Student: The target is a SWIM-type domain-containing protein. Its site combines loops, short strands and helices, and the binder is a helical miniprotein of 90 residues.

Target sequence: MILRSLDNKMFQKSVVSDLAVEALREAERTYKMTGILEEHILENLYSFFGDNLLSATELLDKCKLIQYTLQEDTRSVYKIITSKEQCTIYDNINFCHCETFRVDVLEKGESFTCKHVLAVKLGKIMNMATKEVVSGAQMVEFLNEQFISLTES

Starting binder: DKEELIKILEEAVELIEEGKAEEAYELALEFLEKVQTEKFEDPFFTEFALKVGSLLAIQADLLEVGLKEEAKKLGEKYIEKFKEIVKKNQ

Predicted structure:
Amino acid sequence: MILRSLDNKMFQKSVVSDLAVEALREAERTYKMTGILEEHILENLYSFFGDNLLSATELLDKCKLIQYTLQEDTRSVYKIITSKEQCTIYDNINFCHCETFRVDVLEKGESFTCKHVLAVKLGKIMNMATKEVVSGAQMVEFLNEQFISLTES
Amino acid sequence: DKEELIKILEEAVELIEEGKAEEAYELALEFLEKVQTEKFEDPFFTEFALKVGSLLAIQADLLEVGLKEEAKKLGEKYIEKFKEIVKKNQ
């Protein structure tokens, strides 16, 4: 198992992607100290995420962000809710259902992620999520909802 | 390749059945990394595979907090559907 993880990391090893992760970690650390995302932090994030950063901040300004967890210290599922859309993002998983993720990330390989995943990462840093504890049955229901579209295509 | 994805999936399912939450989570991450780095021609297959990998990770989380029956129920339908899709393309 560990050896398989190491093999996969060799294929994904990238100085740029490591630096993007470190930029998010620095943003989190700095936000804890100052309560804001300072301009130089935003400039650094923009160098990696481009316009997706702008779109993510715009999304956070108008969305309802809900963090669902089974208990304290477990990994979470996030929902982003606006008047136009609803999106589910799993903690620590770089995947989104949206067309931007399918086209720009999966098909073209031009972006690390979409605005929704980035919005969740930023929302976690800025403590913008409403937290709700849910049962295992409710968690299963959320996940089953994600697969409904696979049967309709 | 797609057969390698099935092998990882089957190992993760076995670890979930055995209650080995941390090991199952690590395999789910390995599955997701392989799907994201390998360029499959069909983006719908890639999307389905990413959903399955996400499902495995959540099953592992359910096991970690002692919700074994919920973990087993979560993926039975969709994991088997993924295997069927891979077999159809052979």
């Amino acid at each position: 198992m560990i050896l398989r993880s190491l093999d996969n990391k060799m294929f994904q090893k990238s100085v740029v992607s490591d630096l993007a992760v470190e930029a998010l970690r620095e943003a989190e650390r700095t936000y804890k100290m100052t309560g804001i995302l300072e301009e130089h932090i935003l400039e650094n994030l923009y160098s990696f995420f481009g316009d997706n950063l702008l779109s993510a901040t715009e999304l956070l300004d108008k969305c309802k962000l809900i963090q669902y967890t089974l208990q304290e210290d477990t990994r979470s599922v996030y929902k982003i809710i606006t008047s136009k859309e609803q999106c589910t993002i799993y903690d620590n998983i770089n995947f989104c259902h949206c067309e931007t993720f399918r086209v720009d990330v999966l098909e073209k390989g031009e972006s690390f992620t979409c605005k929704h995943v980035l919005a969740v990462k930023l929302g976690k840093i800025m403590n913008m999520a409403t937290k709700e504890v849910v049962s295992g049955a409710q968690m299963v229901e959320f996940l089953n909802e994600q697969f409904i579209s696979l049967t309709e295509s | 390749d797609k057969e390698e994805l099935i092998k990882i999936l089957e190992e993760a399912v076995e670890l979930i059945e055995e209650g080995k939450a941390e090991e199952a989570y690590e395999l789910a991450l390995e599955f997701l990394e392989k799907v994201q780095t390998e360029k499959f021609e069909d983006p719908f297959f890639t999307e389905f595979a990413l959903k399955v990998g996400s499902l495995l990770a959540i099953q592992a989380d359910l096991l970690e907090v002692g919700l074994k029956e919920e973990a087993k129920k979560l993926g039975e339908k969709y994991i088997e559907k993924f295997k069927e899709i891979v077999k159809k393309n052979q």

Tutor: All structures and binding effects here are computed predictions, not measurements. Each design mutates the baseline, meaning the best binder so far, and is compared with it.

Student: Would I regret ordering S54A?

Tutor: Not really; predicted binding is about unchanged, so S54 stays. In binder helix 3, serine rests against target Y90. Alanine also reaches target I93, while binder Q36 loses its hydrogen bond to the backbone of target N94. The hydroxyl seems dispensable.

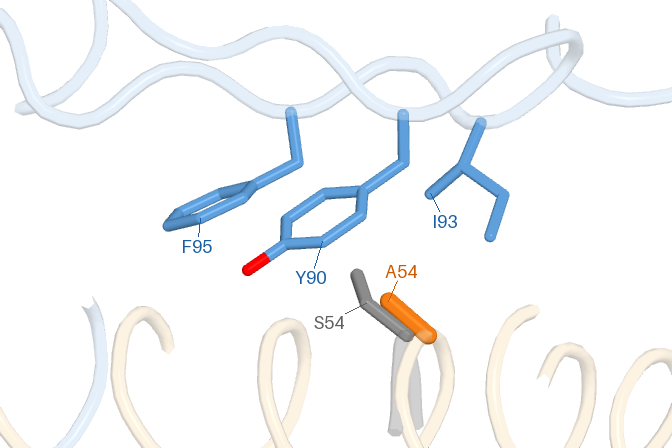
S54A near target Y90, I93 and F95, with the old side chain gray, the new one orange and target residues blue. Throughout, dashed lines are the polar contacts of just the one model drawn; some don't hold up in repeat predictions, and the text doesn't count them.

Student: Label Q36H, P43D, D61K and K81L together: gain, loss or neutral?

Tutor: A large predicted loss, and the set is dropped. Binder Q36 originally bonds to target N94, P43 meets target E107, D61 forms a salt bridge with target R75, and K81 grazes target L150 and T151. The mutant cannot be placed reliably. Charge repulsion at E107 and R75 is plausible, but no mutation is isolated.

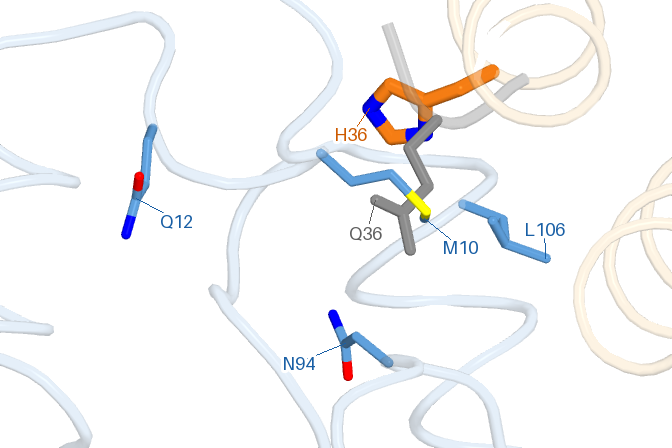
Q36H with target M10, Q12, N94 and L106.

Student: F48L and the baseline bind about equally. True or false?

Tutor: True, as modelled, so F48 stays. Its ring in helix 3 lies against target F147 and L150, whereas leucine reaches only L150. New contacts elsewhere, including binder E70 with target V140, may compensate.

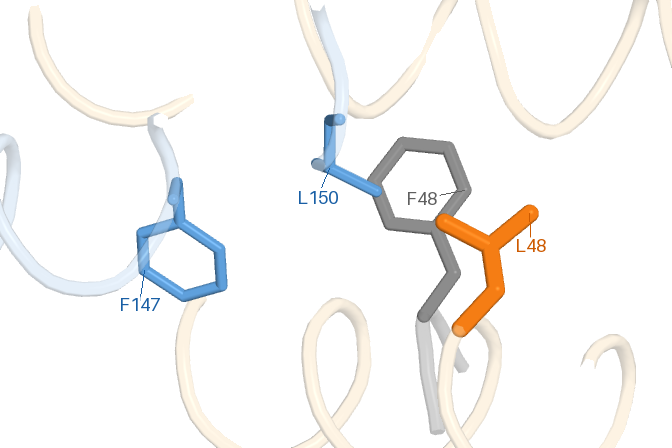
F48L with target F147 and L150.

Student: Would I regret combining L15I, Y25W, E30W and L55W?

Tutor: Not really; expected binding is similar, and the baseline stands. The binder shifts, with W25 keeping tyrosine's contact with target R75 and adding target L6. Binder W55 gives up target F147 and only brushes target L143, while positions 15 and 30 make no lasting contact. Gains and losses may cancel.

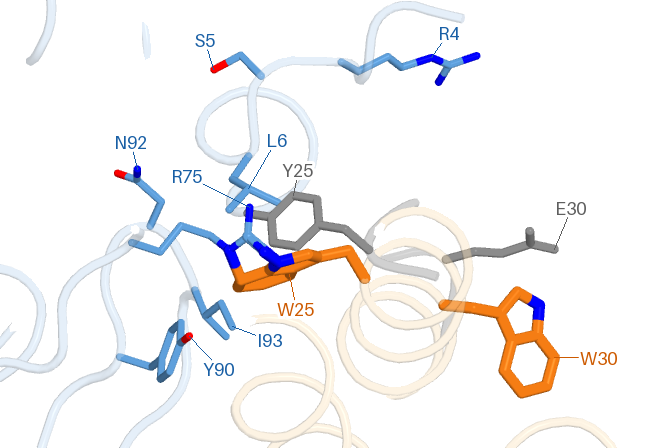
Y25W and E30W with target L6, R75, N92 and I93.

Student: How would you label E11A with E23V?

Tutor: Neutral in the prediction, and neither is kept. These positions in binder helices 1 and 2 have no stable target contact before or after.

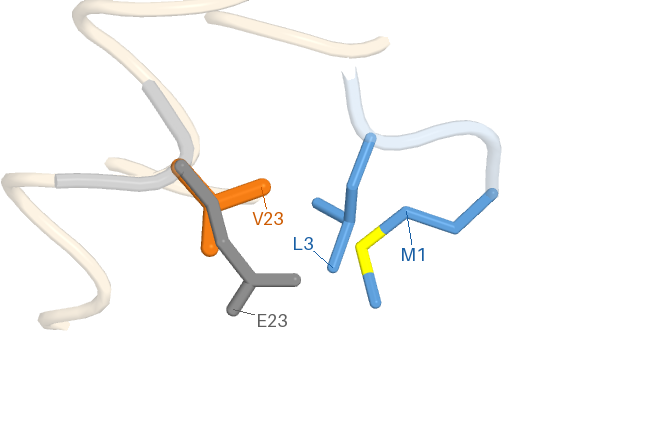
E23V with target M1 and L3.

Student: Q36H alone matches the baseline. True or false?

Tutor: False; it is predicted to bind better and becomes the baseline. In helix 2, histidine preserves the backbone hydrogen bond to target N94 and also packs against that residue, so the ring may fit more snugly. Binder Y25 gains a hydrogen bond to target N92. The earlier loss with Q36H therefore probably involves its companions.

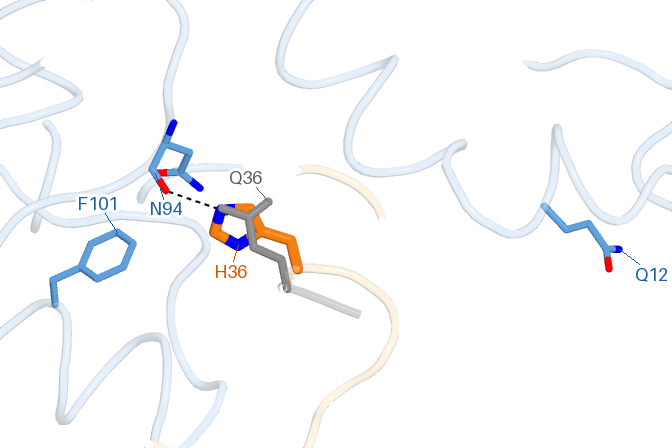
Q36H with target Q12, N94 and F101.

Student: Is E33N an order I'd regret?

Tutor: Not really; computed binding holds level, and E33 remains. This helix 2 glutamate has no steady partner, and asparagine only skims target K13.

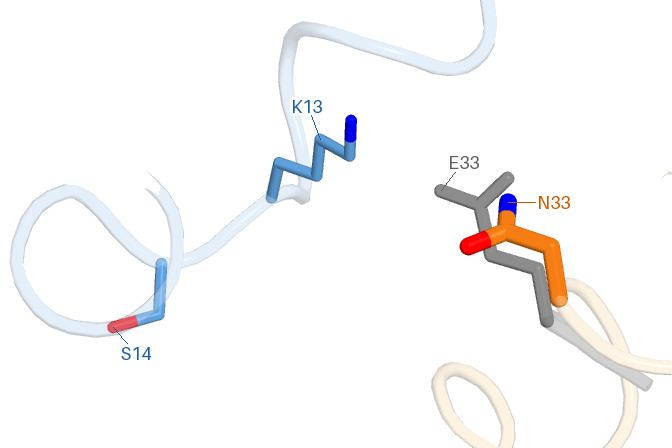
E33N with target K13 and S14.

Student: Gain, loss or neutral for I58L with D61E?

Tutor: A predicted gain, and both helix 3 mutations are kept. Binder L58 retains target Y90 and L143 and trades target M139 for F147. Binder E61 still lies against target R75, though without the salt bridge in this model. Binder L62 and E70 pick up target V140. Better nonpolar packing may be responsible, but the credit cannot be divided.

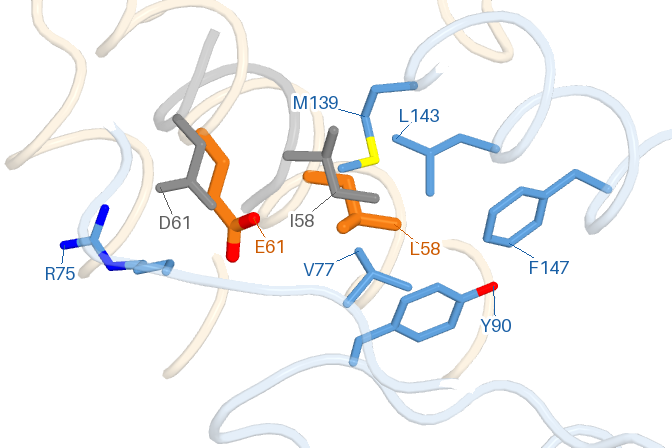
I58L and D61E with target R75, Y90, M139, L143 and F147.

Student: E4A, E33D, L55I and L67E together leave binding about equal. True?

Tutor: False; predicted binding is worse, and none is kept. Binder position 4 still lacks a partner, D33 gains target K13, I55 keeps target F147, and E67 keeps target G136. However, binder L62 and E70 lose target V140. A charge at 67 may suit that nonpolar patch poorly, though the other mutations could contribute.

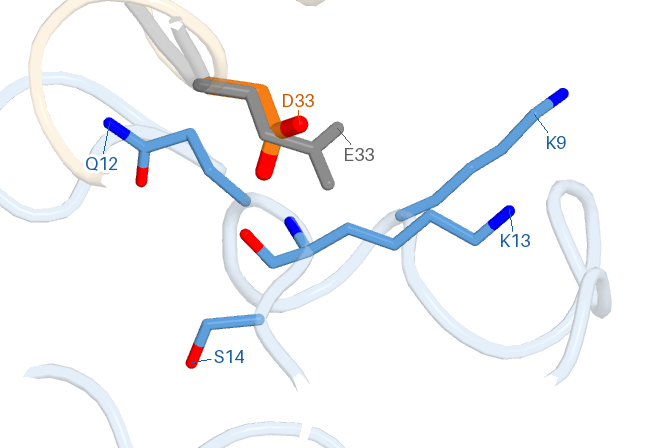
E33D with target K9, Q12, K13 and S14.

Student: Would I regret L67I?

Tutor: Probably; modelled binding is far worse, so L67 stays. Either side chain in this binder loop touches target G136. Elsewhere, the hydrogen bond to target N92 and a salt bridge to target R102 disappear, while binder K51 gains hydrogen bonds. Branching near the backbone might strain the loop, but the local contacts don't explain the drop.

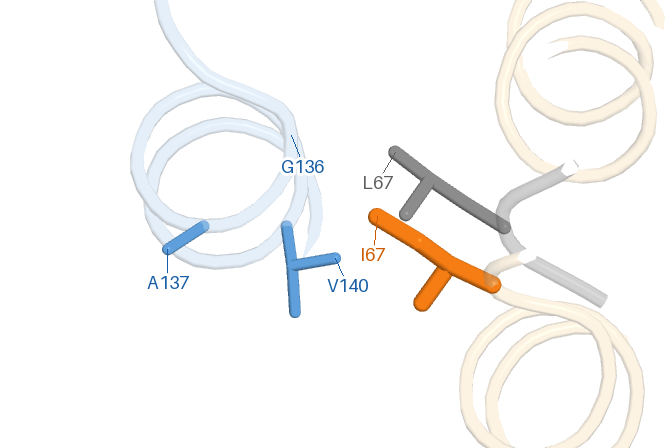
L67I with target G136, A137 and V140.

Student: Which label fits Q59N?

Tutor: A large predicted gain, making it the baseline. Glutamine in helix 3 has no steady partner, and asparagine merely grazes target L143. Binder K51 gains a hydrogen bond to target Q146 while leaving target F147, and binder L55 reaches target Y90. The effect may be indirect, since N59's own contact hardly explains it.

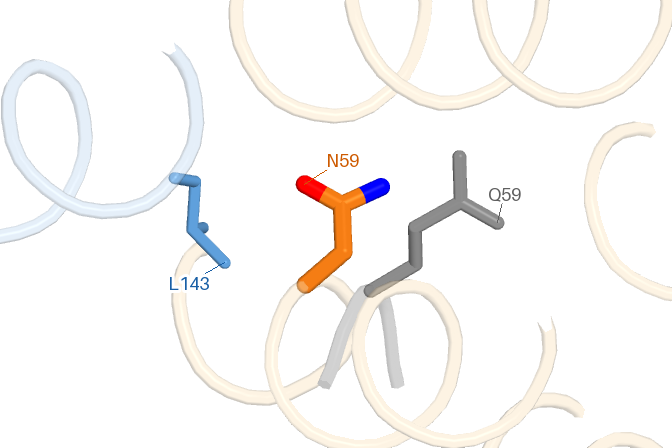
Q59N with target L143.

Student: A design with H36S, T37Y, E61Y and E64N binds like the baseline. True or false?

Tutor: False; it is expected to bind far worse and is discarded. Binder S36 loses the bond to target N94, and N64 leaves target T74. In this baseline, E61 has both a salt bridge and a backbone hydrogen bond with target R75; tyrosine packs there but makes neither. Those polar losses seem to outweigh new packing, such as binder Y37 against target M10.

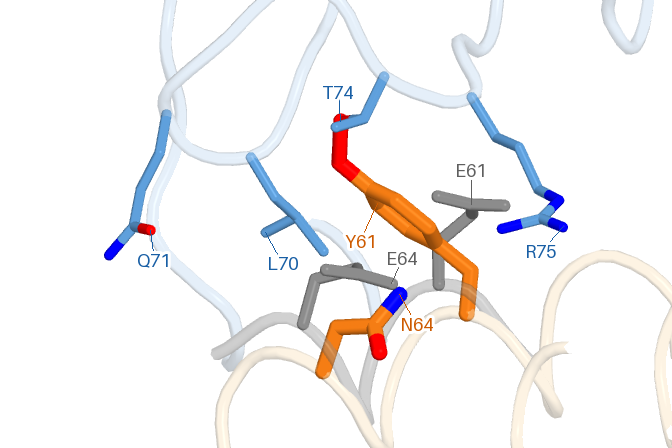
E61Y and E64N with target L70, Q71, T74 and R75.

Student: Any regret in ordering L29Q with E70D?

Tutor: Not really; predicted binding is much the same, and neither carries forward. In helix 2, Q29 replaces a faint touch on target I93 with a hydrogen bond to the backbone of target N92. Either acid at binder 70 meets target V140. The added bond may only repay the cost of shedding water.

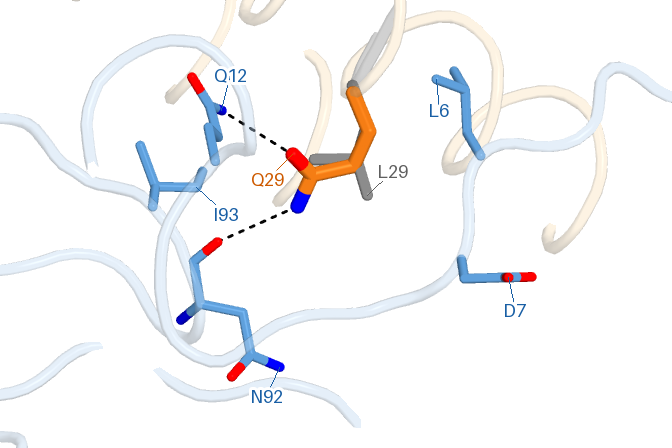
L29Q with target Q12, N92 and I93.

Student: Is T46S a gain, a loss or neutral?

Tutor: Neutral, as computed, so T46 stays. Both residues sit against target L106 from helix 3, suggesting that threonine's methyl group adds little.

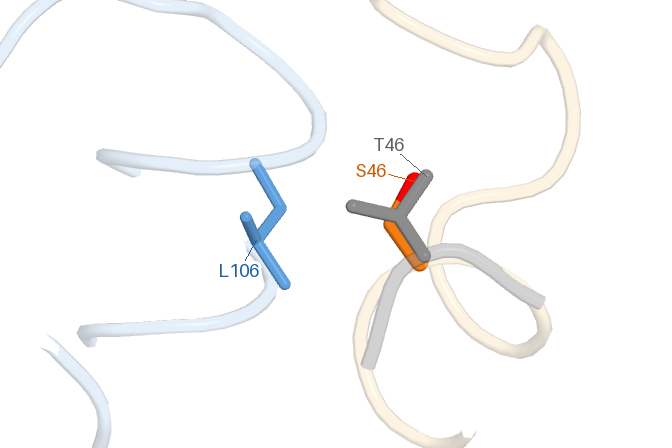
T46S with target L106.

Student: E61W and the baseline bind about equally. True or false?

Tutor: False; predicted binding is worse, and E61 stays. Tryptophan spreads over target T69, L70, R75, S76 and M139 but forfeits the salt bridge and hydrogen bond to R75. Binder L58 also loses target M139 and F142. Broader contact apparently cannot replace the charge pairing.

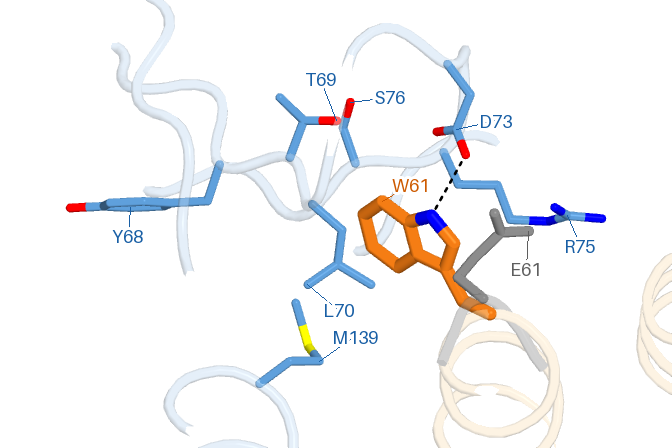
E61W with target T69, L70, R75, S76 and M139.

Student: Would I regret E47M, V52I, L67M and K81G together?

Tutor: No, predicted binding improves, and all four join the baseline. In helix 3, M47 extends from target F95 to H97, R102 and L106, while I52 turns a slight touch on target L150 into packing against it and F147. Binder M67 adds target A137 and V140 to G136. Binder G81 surrenders most of lysine's contact with target F147 and T151. Fuller hydrophobic coverage probably helps, though no mutation earns individual credit.

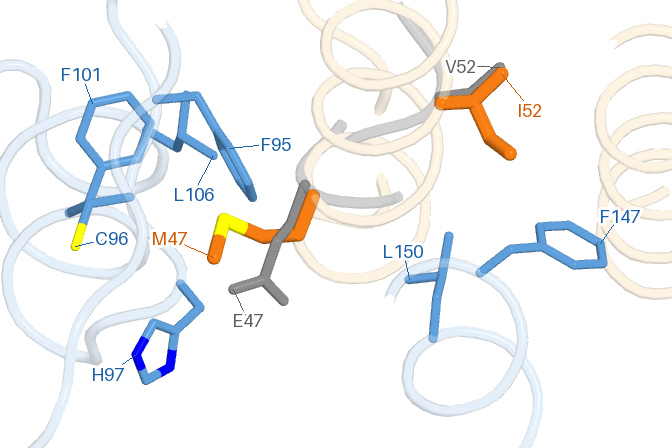
E47M and V52I with target F95, H97, L106, F147 and L150.

Student: What label goes on V65T with L74Y?

Tutor: A predicted loss, so neither is kept. Binder T65 holds target L70 but swaps target Q71 for G136. In helix 4, Y74 keeps target V140 and N144 but loses L143. Binder E61 also loses its hydrogen bond to target R75. Added polarity or bulk may disturb this patch.

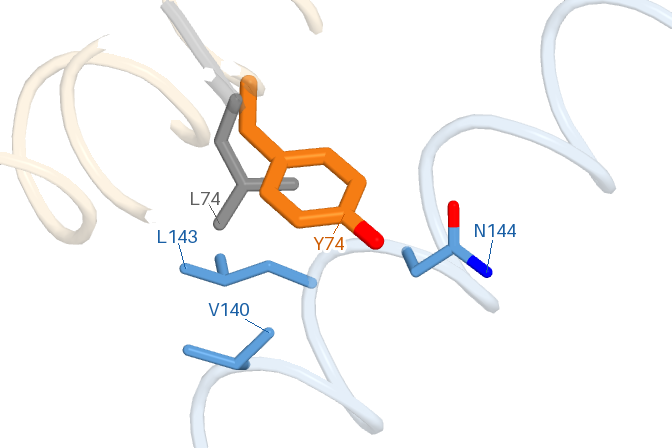
L74Y with target V140, L143 and N144.

Student: Which design comes out best overall?

Tutor: The one carrying Q36H, E47M, V52I, I58L, Q59N, D61E, L67M and K81G. It is predicted to bind far better than the start, with a confidently modelled interface.

Final binder: DKEELIKILEEAVELIEEGKAEEAYELALEFLEKVHTEKFEDPFFTMFALKIGSLLALNAELLEVGMKEEAKKLGEKYIEGFKEIVKKNQ

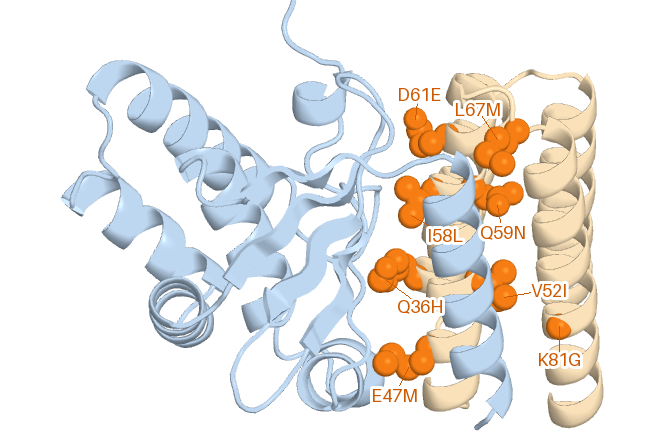
The final complex, with the target pale blue, the binder pale orange and side chains that differ from the start as orange spheres.

Student: So what does this target want from a binder?

Tutor: The predictions favor a largely hydrophobic face on helix 3. Binder M47 and L50 cover target F95 and L106, while binder F48, I52, L55, L58 and L62 cover target Y90 and the helix bearing L143, F147 and L150. Polar anchors accompany it: histidine at binder 36 for target N94, lysine at 51 for target Q146, and an acid at 61 for target R75. They also favor asparagine at binder 59, and leucine or methionine at 67.

They argue against isoleucine at binder 67 and aromatic replacements at 61. Less certainly, because those mutations come in groups, they disfavor lysine at 61 and more polar side chains at 65, 67 and 74.